The target is a helix-turn-helix conjugative transposon-like domain-containing protein from Paenibacillaceae.

Target sequence: MEAQNDPRVVPDDEFLTLLHRAKQNDPEAVLQLIELYKGDILRVSKYIHSPAEDAVSDIILEFLELIKEQEDQDK

Starting antibody Fv, with heavy chain (HC) and light chain (LC) each numbered sequentially: VH: EVQLVESGGGVVQPGGSLRLSCAASGFTFIAAEMSWIRQAPGKGLEWVSGISPIVNITYYRDSVKGRFTISRDNSRKTLYLQMNSLRAEDTAVYYCARRPGGGQGISRIDYWGQGTTVTVSS VL: DIVMTQTPLSLPVTPGEPASISCRSNQDISDDDGDSTLEWYLQKPGQSPRLLIYKVSNRASGVPDRFSGSGAGTDFTLRISRVEAEDVGVYYCMQNEYIPFTFGQGTKVDIK

Co-folded model of the target and the binder:
């Protein structure tokens, strides 16, 4: 059974489409990914022990860099 | 359907090294936070290290910082733990565990592997 | 580090009777939305841990309704309304929001 009763669960094919659009520099897709992972970003930012604003900004920048770094994929 | 299978445990002397692997299947691996959690013989559970979804930010409990390195290979759907400068206190069963990232469900550790045993003895 | 303290550490039970396990944190474990990321696990003998409860009171898929969680702030409780023989094992609470994530010491539940 899929956990699609939870409105916050994104189907795998929709997530992969969103990730693909973000890799193509679609700013709406990038913002949607950041919003989807907001909780994870904030949890890690508390751990980094830098000023909170700087930590969140650094994580967002790493998020953007890693999305683009995968451009060597064969798909 | 989700499966996590650990391997790479063994017996080493203090100061030795081991590399643990966790093969994952049944979910979109890059989208999840992955963790290593250990249990010393007759003892409770202890979180060791985690790696964030997508961006691979790593974090560690203090007692393993500088000695252990968590990593993941998203194309092979495999999580790793490189353990160096091993001590007797590192003797434990090591579990691979998944926390769904945003969009994969509510955040909680919902799947655990069966564990791999690490014994550090002189 | 956030310390999670479980009581009791050993809990002999009679089948059919209720059981309660307390978990107390040394500081507030609320997330950014005000929810406490407090989880309960059962490790049956010879098995890996299994998630029972997440976010204080939500039962994981496949967990019987005799298990319930409650609490707020720093004081949390797992309750089994009628213990069955299959409930034997070690129960752990865990805070899973503030790195490093931390477990309680465990409560061993055994049949008398």
């Amino acid at each position: 059974m899929e956990a699609q009763n939870d409105p916050r669960v994104v189907p795998d094919d929709e997530f992969l489409t969103l990730l693909h659009r973000a890799k193509q520099n679609d700013p709406e897709a990038v913002l949607q990914l950041i919003e989807l992972y907001k909780g994870d970003i904030l949890r890690v930012s508390k751990y980094i022990h830098s000023p909170a604003e700087d930590a969140v900004s650094d994580i967002i920048l790493e998020f953007l860099e890693l999305i683009k770094e995968q451009e060597d994929q064969d798909k | 359907e989700v499966q996590l299978v650990e391997s790479g445990g063994g017996v080493v002397q203090p100061g030795g090294s081991l590399r643990l692997s966790c093969a994952a299947s049944g979910f979109t691996f890059i989208a999840a936070e992955m963790s290593w959690i250990r249990q010393a013989p007759g003892k409770g559970l202890e979180w060791v290290s985690g790696i964030s979804p997508i961006v691979n930010i790593t974090y560690y409990r203090d007692s393993v910082k500088g000695r252990f390195t968590i990593s993941r290979d998203n194309s092979r759907k495999t999580l790793y733990l490189q353990m160096n400068s091993l001590r007797a206190e590192d003797t434990a069963v090591y579990y691979c565990a998944r926390r769904p990232g945003g969009g994969q469900g509510i955040s909680r550790i919902d799947y655990w592997g069966q564990g791999t045993t690490v014994t550090v003895s002189s | 580090d956030i310390v999670m303290t479980q009581t009791p550490l050993s809990l002999p039970v009679t089948p059919g009777e209720p059981a309660s396990i307390s978990c107390r944190s040394n500081q507030d474990i609320s997330d950014d939305d005000g929810d406490s990321t407090l989880e309960w696990y059962l490790q049956k003998p010879g098995q890996s841990p299994r998630l029972l409860i997440y976010k204080v009171s939500n039962r994981a898929s496949g967990v019987p309704d005799r298990f319930s969680g409650s609490g707020a702030g720093t004081d949390f409780t797992l309750r089994i309304s009628r213990v069955e023989a299959e409930d034997v094992g070690v129960y752990y609470c865990m805070q899973n929001e503030y790195i490093p994530f931390t477990f309680g010491q465990g409560t061993k539940v055994d049949i008398k």

Every structure here is a prediction, and every verdict on binding is computed from those structures rather than measured.

## HC 55

What does V to L at HC position 55 do? Predicted affinity rises, and this candidate becomes the current lead. Like the valine, the leucine in CDR-H2 rests against the target's F63 and L66, while HC I30 gains contact with the target's L19. The longer side chain probably fills this hydrophobic patch better.

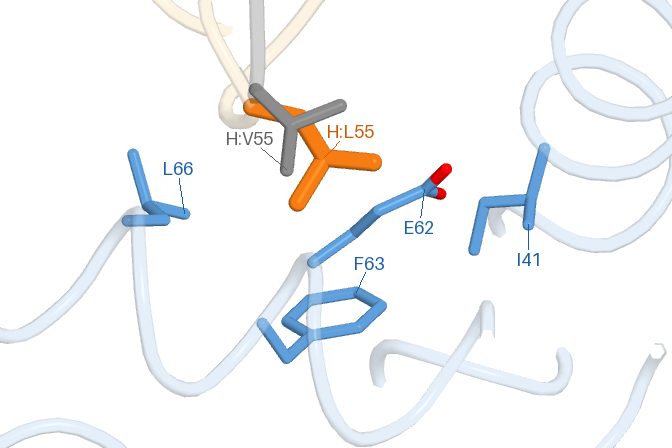
V to L at HC 55 near target I41, E62, F63 and L66, with the old side chain gray, the new one orange and target residues blue. In every panel, a dashed line is a polar contact in that particular model; the text goes by what most predictions agree on, which may be fewer bonds.

## HC 101 and 102, LC 54

What about G to I at HC 101, G to L at HC 102 and Y to W at LC 54? The candidate falls far behind in the prediction. Before, HC G101 grazed target Y37 and D40, the HC G102 backbone hydrogen-bonded to D40, and LC Y54 brushed target A3. Now the complex cannot be placed reliably. Replacing adjacent glycines may crowd or stiffen CDR-H3, but no single replacement can be blamed.

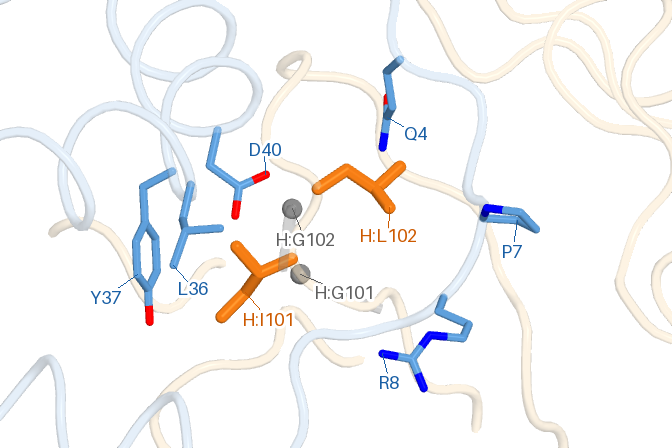
G to I at HC 101 and G to L at HC 102, with target R8, L36, Y37 and D40.

## LC 54

How does Y to W at LC 54 fare alone? It ties with the current lead by the score and is not kept. This framework position loses its faint touch on target A3, while LC D32 and LC E97 gain contacts elsewhere. That points to the heavy-chain pair as the likelier cause of the previous drop.

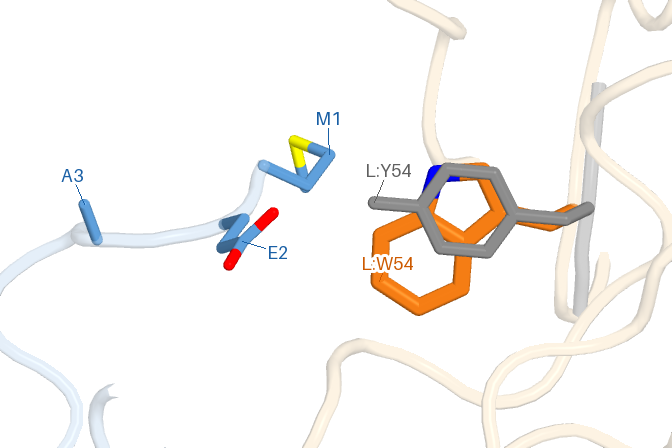
Y to W at LC 54, with target M1, E2 and A3.

## HC 101

And G to V at HC 101 by itself? It is a far poorer predicted binder. The valine only skims target L36 and Y37, the pose moves, and the hydrogen bond from HC T28 to target D12 disappears, along with contacts to target F15 and V44. In this setting, the side chain seems to disturb the fit while adding little.

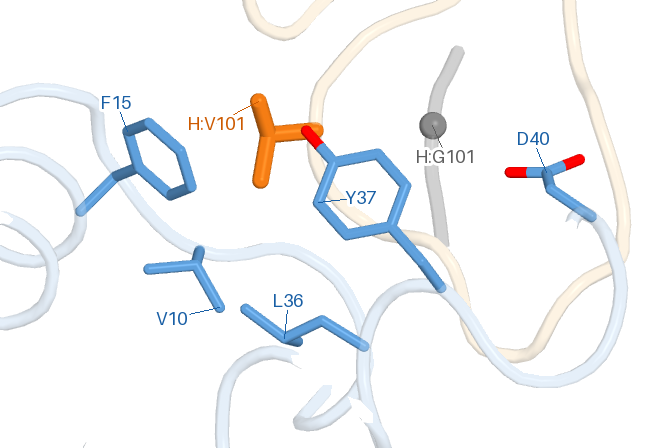
G to V at HC 101, with target V10, F15, L36, Y37 and D40.

## HC 30, 33, 54 and 101

What happens with I to F at HC 30, E to N at HC 33, I to V at HC 54 and G to I at HC 101? The combination outperforms in silico and becomes the current lead.

In a shifted pose, HC F30 extends beyond target L19 to F15, I67 and Q70. HC N33 hydrogen-bonds to target D40, where the glutamate only grazed R43; a neutral amide plausibly suits that acidic neighbor. HC V54 gives up target F15 but adds D40, I41 and V44. HC I101 now meets F15 and forms a backbone hydrogen bond with target V10. Credit cannot be divided, but position 101 evidently accepts a branched side chain in the right surroundings.

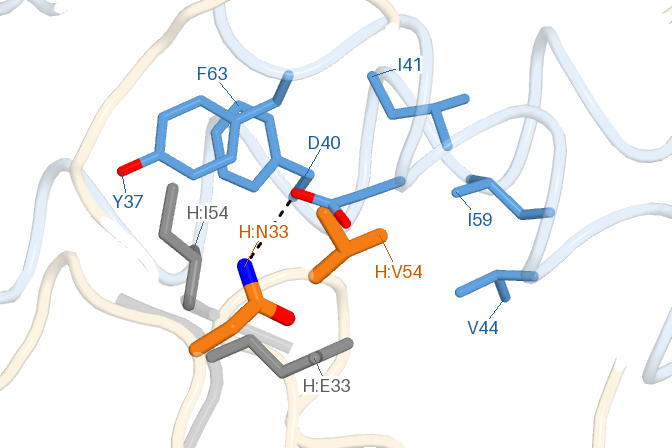
I to V at HC 54 and E to N at HC 33, with target Y37, D40, I41 and V44, and the old binder overlaid on the new pose.

## HC 28

Does T to I at HC 28 matter? Predicted affinity holds steady, so the threonine stays. Isoleucine keeps the backbone hydrogen bond to target D12 and loses the side-chain one, while adding contact with target L16. The polar loss and nonpolar gain may cancel.

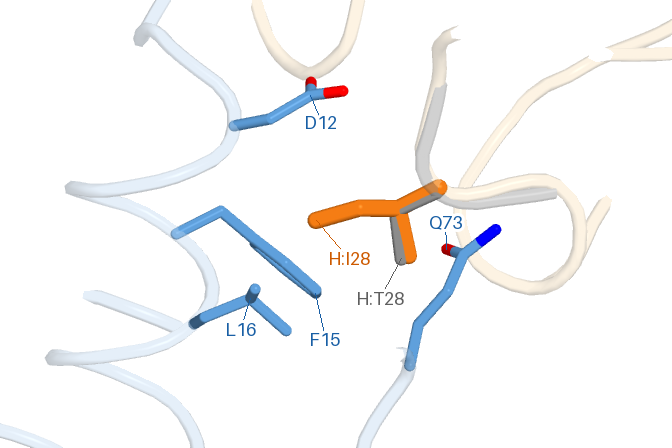
T to I at HC 28, with target D12, F15, L16 and Q73.

## HC 28, 32 and 53

What if T to I at HC 28 comes with A to H at HC 32 and P to V at HC 53? This candidate comes out ahead in the prediction and takes over as the current lead. HC H32 hydrogen-bonds to target D12, where alanine had no stable contact. HC I28 lies against target D12, L16, Q73 and K75, and HC V53 keeps the proline's contact with target Y37. HC S52 also gains a hydrogen bond to target D40. The histidine may restore the polar partner that D12 loses with the threonine, though its effect is not isolated.

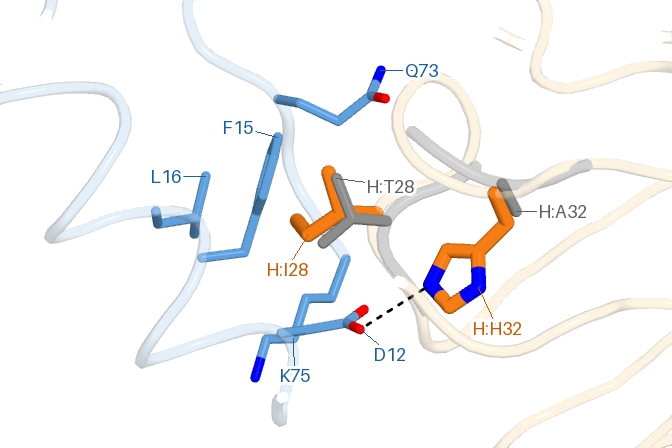
T to I at HC 28 and A to H at HC 32, with target D12, F15, L16, Q73 and K75.

## HC 30 and 54, LC 54 and 99

How do F to P at HC 30, V to G at HC 54, Y to F at LC 54 and I to F at LC 99 fare? Together they are inferior by the score. The pose changes, HC 30 loses its hold on the target, and HC 54 leaves target Y37, D40, I41 and V44. The new LC phenylalanines reach target N5, D6 and Y47, apparently too little to offset the lost heavy-chain packing.

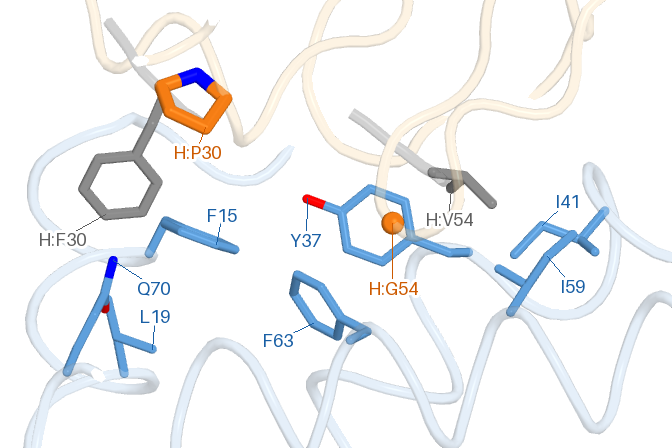
F to P at HC 30 and V to G at HC 54, with target F15, L19, Y37, I41 and F63.

## LC 32, 33 and 97

What comes of D to Y at LC 32, D to N at LC 33 and E to L at LC 97? The prediction is essentially unchanged, and the current lead stays. LC 32 and 33 have no lasting target contact before or after. LC 97 hydrogen-bonds to target R43 through its backbone, which leucine can do equally well.

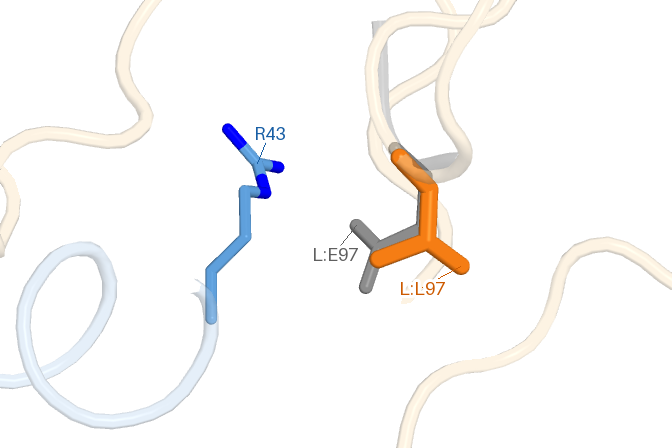
E to L at LC 97, with target R43.

## HC 26, 30, 32 and 53

What about G to Y at HC 26, F to S at HC 30, H to Y at HC 32 and V to N at HC 53? Predicted affinity falls sharply. HC Y32 preserves the hydrogen bond to target D12, and HC 26 loses only a faint touch on target K75. But HC S30 abandons the patch around target F15, L19 and I67, and HC N53 merely brushes target Y37. Small polar residues probably cover these nonpolar surfaces poorly.

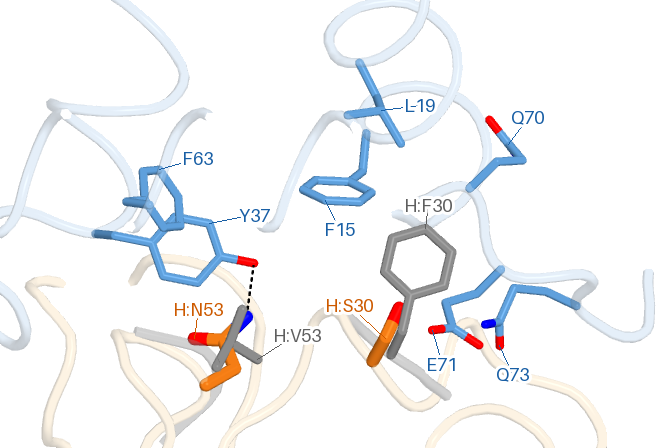
F to S at HC 30 and V to N at HC 53, with target F15, L19, Y37 and Q70.

## LC 99

Does I to L at LC 99 change anything? It performs on a par in silico and is not adopted. A glancing contact with target R43 gives way to packing against target Y47, with no evident payoff.

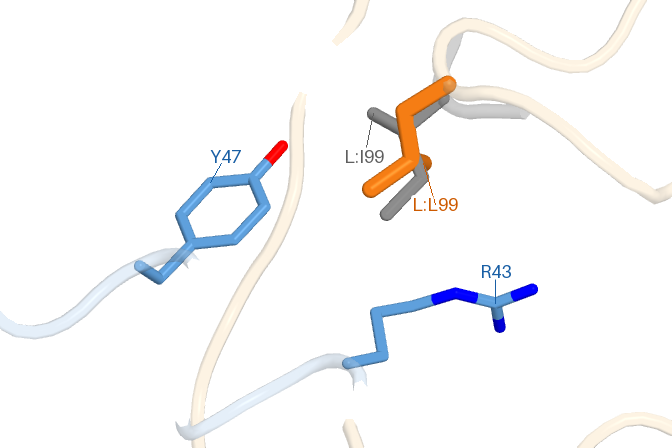
I to L at LC 99, with target R43 and Y47.

## HC 26, 103 and 105, LC 97

What follows from G to Y at HC 26, G to L at HC 103, G to T at HC 105 and E to F at LC 97? The result is level in the prediction, leaving the current lead in place. HC L103 keeps the backbone bond to target R8 and adds packing with R8, E35 and L36, while HC T105 meets target G39. HC Y26 finds no partner, and LC F97 retains the backbone bond to target R43. Losses elsewhere, at target K75, D40 and D12, may balance the gains.

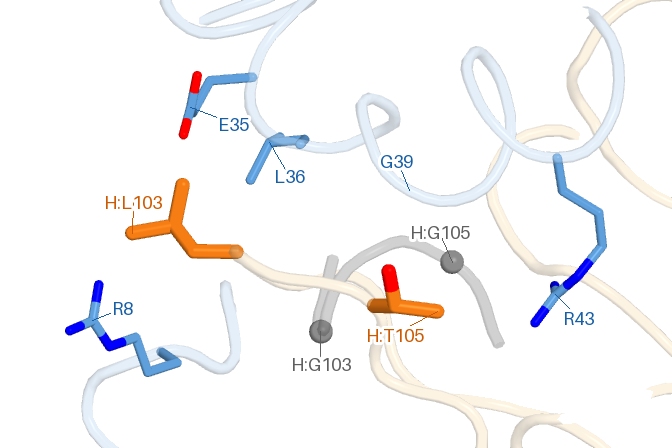
G to L at HC 103 and G to T at HC 105, with target R8, E35, L36 and G39, and the old binder overlaid on the new pose.

## HC 30, 101 and 103

How about F to T at HC 30, I to W at HC 101 and G to N at HC 103? The candidate underperforms badly in silico. HC T30 retains only target Q70. HC W101 still touches target V10 and F15 but loses the backbone bond to V10, and HC N103 switches its backbone bond from target R8 to L36. HC I28 and HC H32 both lose their hydrogen bonds to target D12. The bulky tryptophan may displace the loops, though the smaller residue at HC 30 is also suspect.

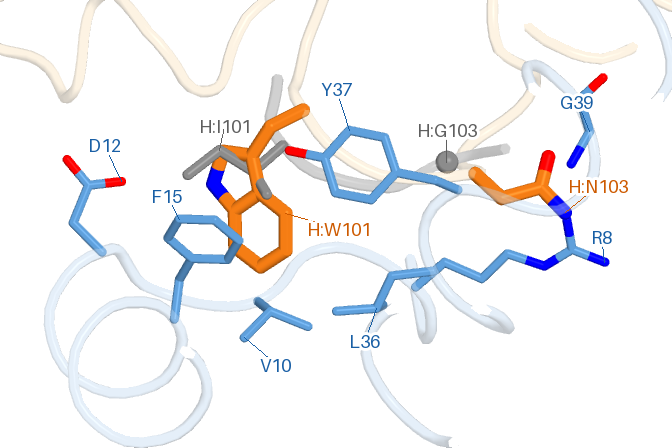
I to W at HC 101 and G to N at HC 103, with target R8, V10, D12, F15, L36 and Y37.

## LC 101

What does F to Y at LC 101 bring? Predicted affinity hardly moves, and the phenylalanine stays. Either ring only grazes target R43. LC E97 loses its backbone bond to R43 at no apparent cost, suggesting that this bond matters little.

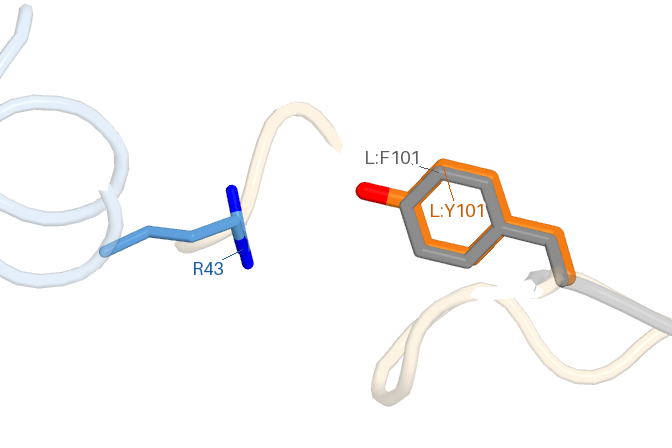
F to Y at LC 101, with target R43.

## HC 26, 29, 55 and 101

Where do G to K at HC 26, F to R at HC 29, L to I at HC 55 and I to A at HC 101 lead? They give a much poorer predicted binder, in a different pose. HC K26 has no stable contact, while HC R29 exchanges a backbone bond to target Q73 for salt bridges with E69 and E71. HC I55 trades target F63 for V44. HC A101 touches target Y37 but loses V10, D12 and F15. The new charge pairs apparently cannot make up for the disrupted fit.

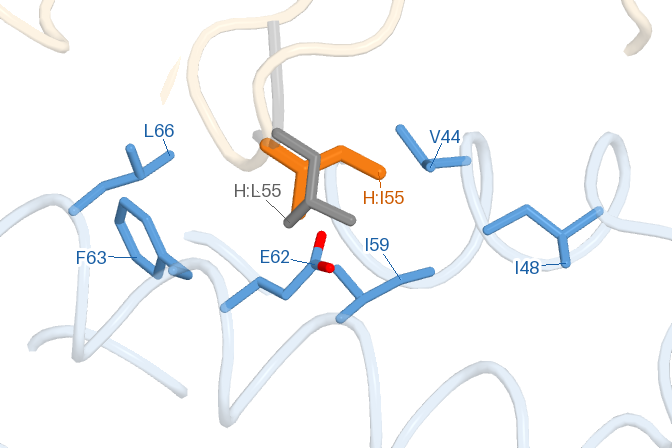
L to I at HC 55, with target V44, I59, E62 and F63.

## HC 30, 57 and 103, LC 54

What of F to L at HC 30, I to L at HC 57, G to S at HC 103 and Y to E at LC 54? This set comes out behind in the prediction, and the pose moves. HC L30 keeps target I67, Q70 and Q73 but misses F15 and L19, hinting that hydrophobicity without the ring's reach is insufficient. HC L57 loses target Y47, HC S103 moves its backbone bond from target R8 to G39, and LC E54 drops a faint contact with target D6. Any of these could contribute.

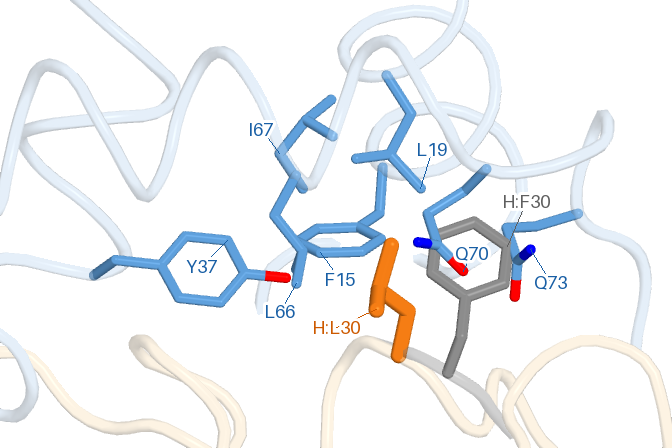
F to L at HC 30, with target F15, L19, Y37, I67, Q70 and Q73.

## HC 52

Does S to L at HC 52 make a difference? The candidate is comparable by the score and is not kept. Leucine rests against target D40 instead of hydrogen-bonding to it, and HC Q104 and HC I106 lose their contacts with D40. HC I28 gains target F15, but the contacts do not clearly explain the tie.

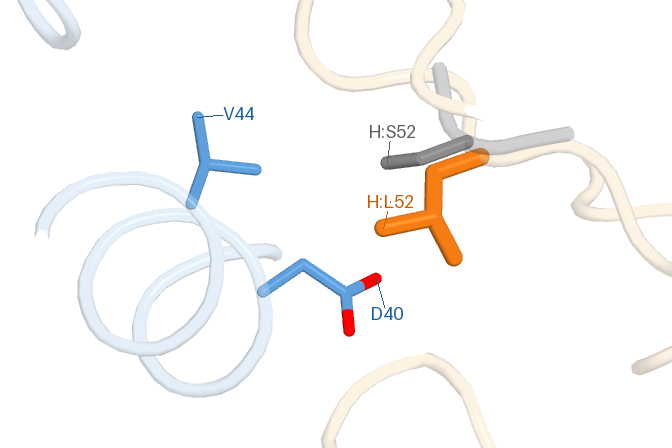
S to L at HC 52, with target D40 and V44.

## What the predictions favor

The best design overall is the lead established by the replacements at HC 28, 32 and 53. It is a far better predicted binder than the start, with a confidently modelled interface. It carries HC I28, F30, H32, N33, V53, V54, L55 and I101, and an unchanged LC.

Final sequence: VH: EVQLVESGGGVVQPGGSLRLSCAASGFIFFAHNMSWIRQAPGKGLEWVSGISVVLNITYYRDSVKGRFTISRDNSRKTLYLQMNSLRAEDTAVYYCARRPIGGQGISRIDYWGQGTTVTVSS VL: DIVMTQTPLSLPVTPGEPASISCRSNQDISDDDGDSTLEWYLQKPGQSPRLLIYKVSNRASGVPDRFSGSGAGTDFTLRISRVEAEDVGVYYCMQNEYIPFTFGQGTKVDIK

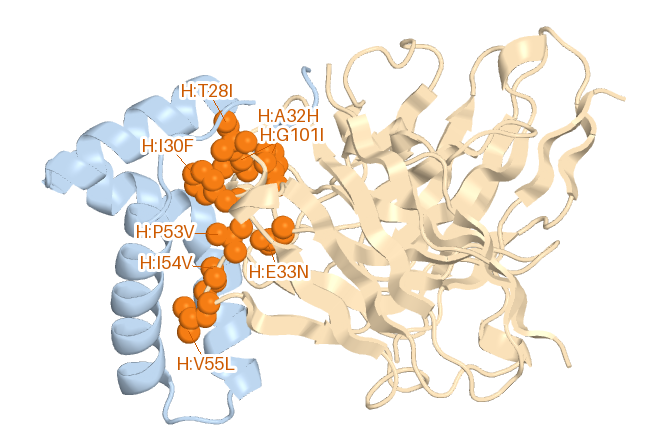
The final complex, with the target pale blue, the binder pale orange and side chains that differ from the start as orange spheres.

The predictions favor heavy-chain coverage of the target's hydrophobic surface. That means a large aromatic at HC 30 for target F15, L19 and I67, valines at HC 53 and 54 around target Y37, I41 and V44, and leucine at HC 55 for target I59 and F63. Of these, only the leucine shows a gain on its own.

They also favor hydrogen-bond partners for the target's aspartates: HC H32 and the HC I28 backbone for D12, and HC N33 for D40. In CDR-H3, isoleucine at HC 101 suits target V10 and F15 when the surrounding replacements are present, with backbone bonds tying the loop to target V10 and R8.

The changes to avoid, judging mostly from combined replacements, are shrinking HC F30, stripping the nonpolar side chains from HC 53 or 54, and swapping HC I101 for alanine or tryptophan. Filling the glycines at HC 101 and 102 without accompanying heavy-chain changes also looks risky. Replacements confined to the LC leave predicted affinity about where it was.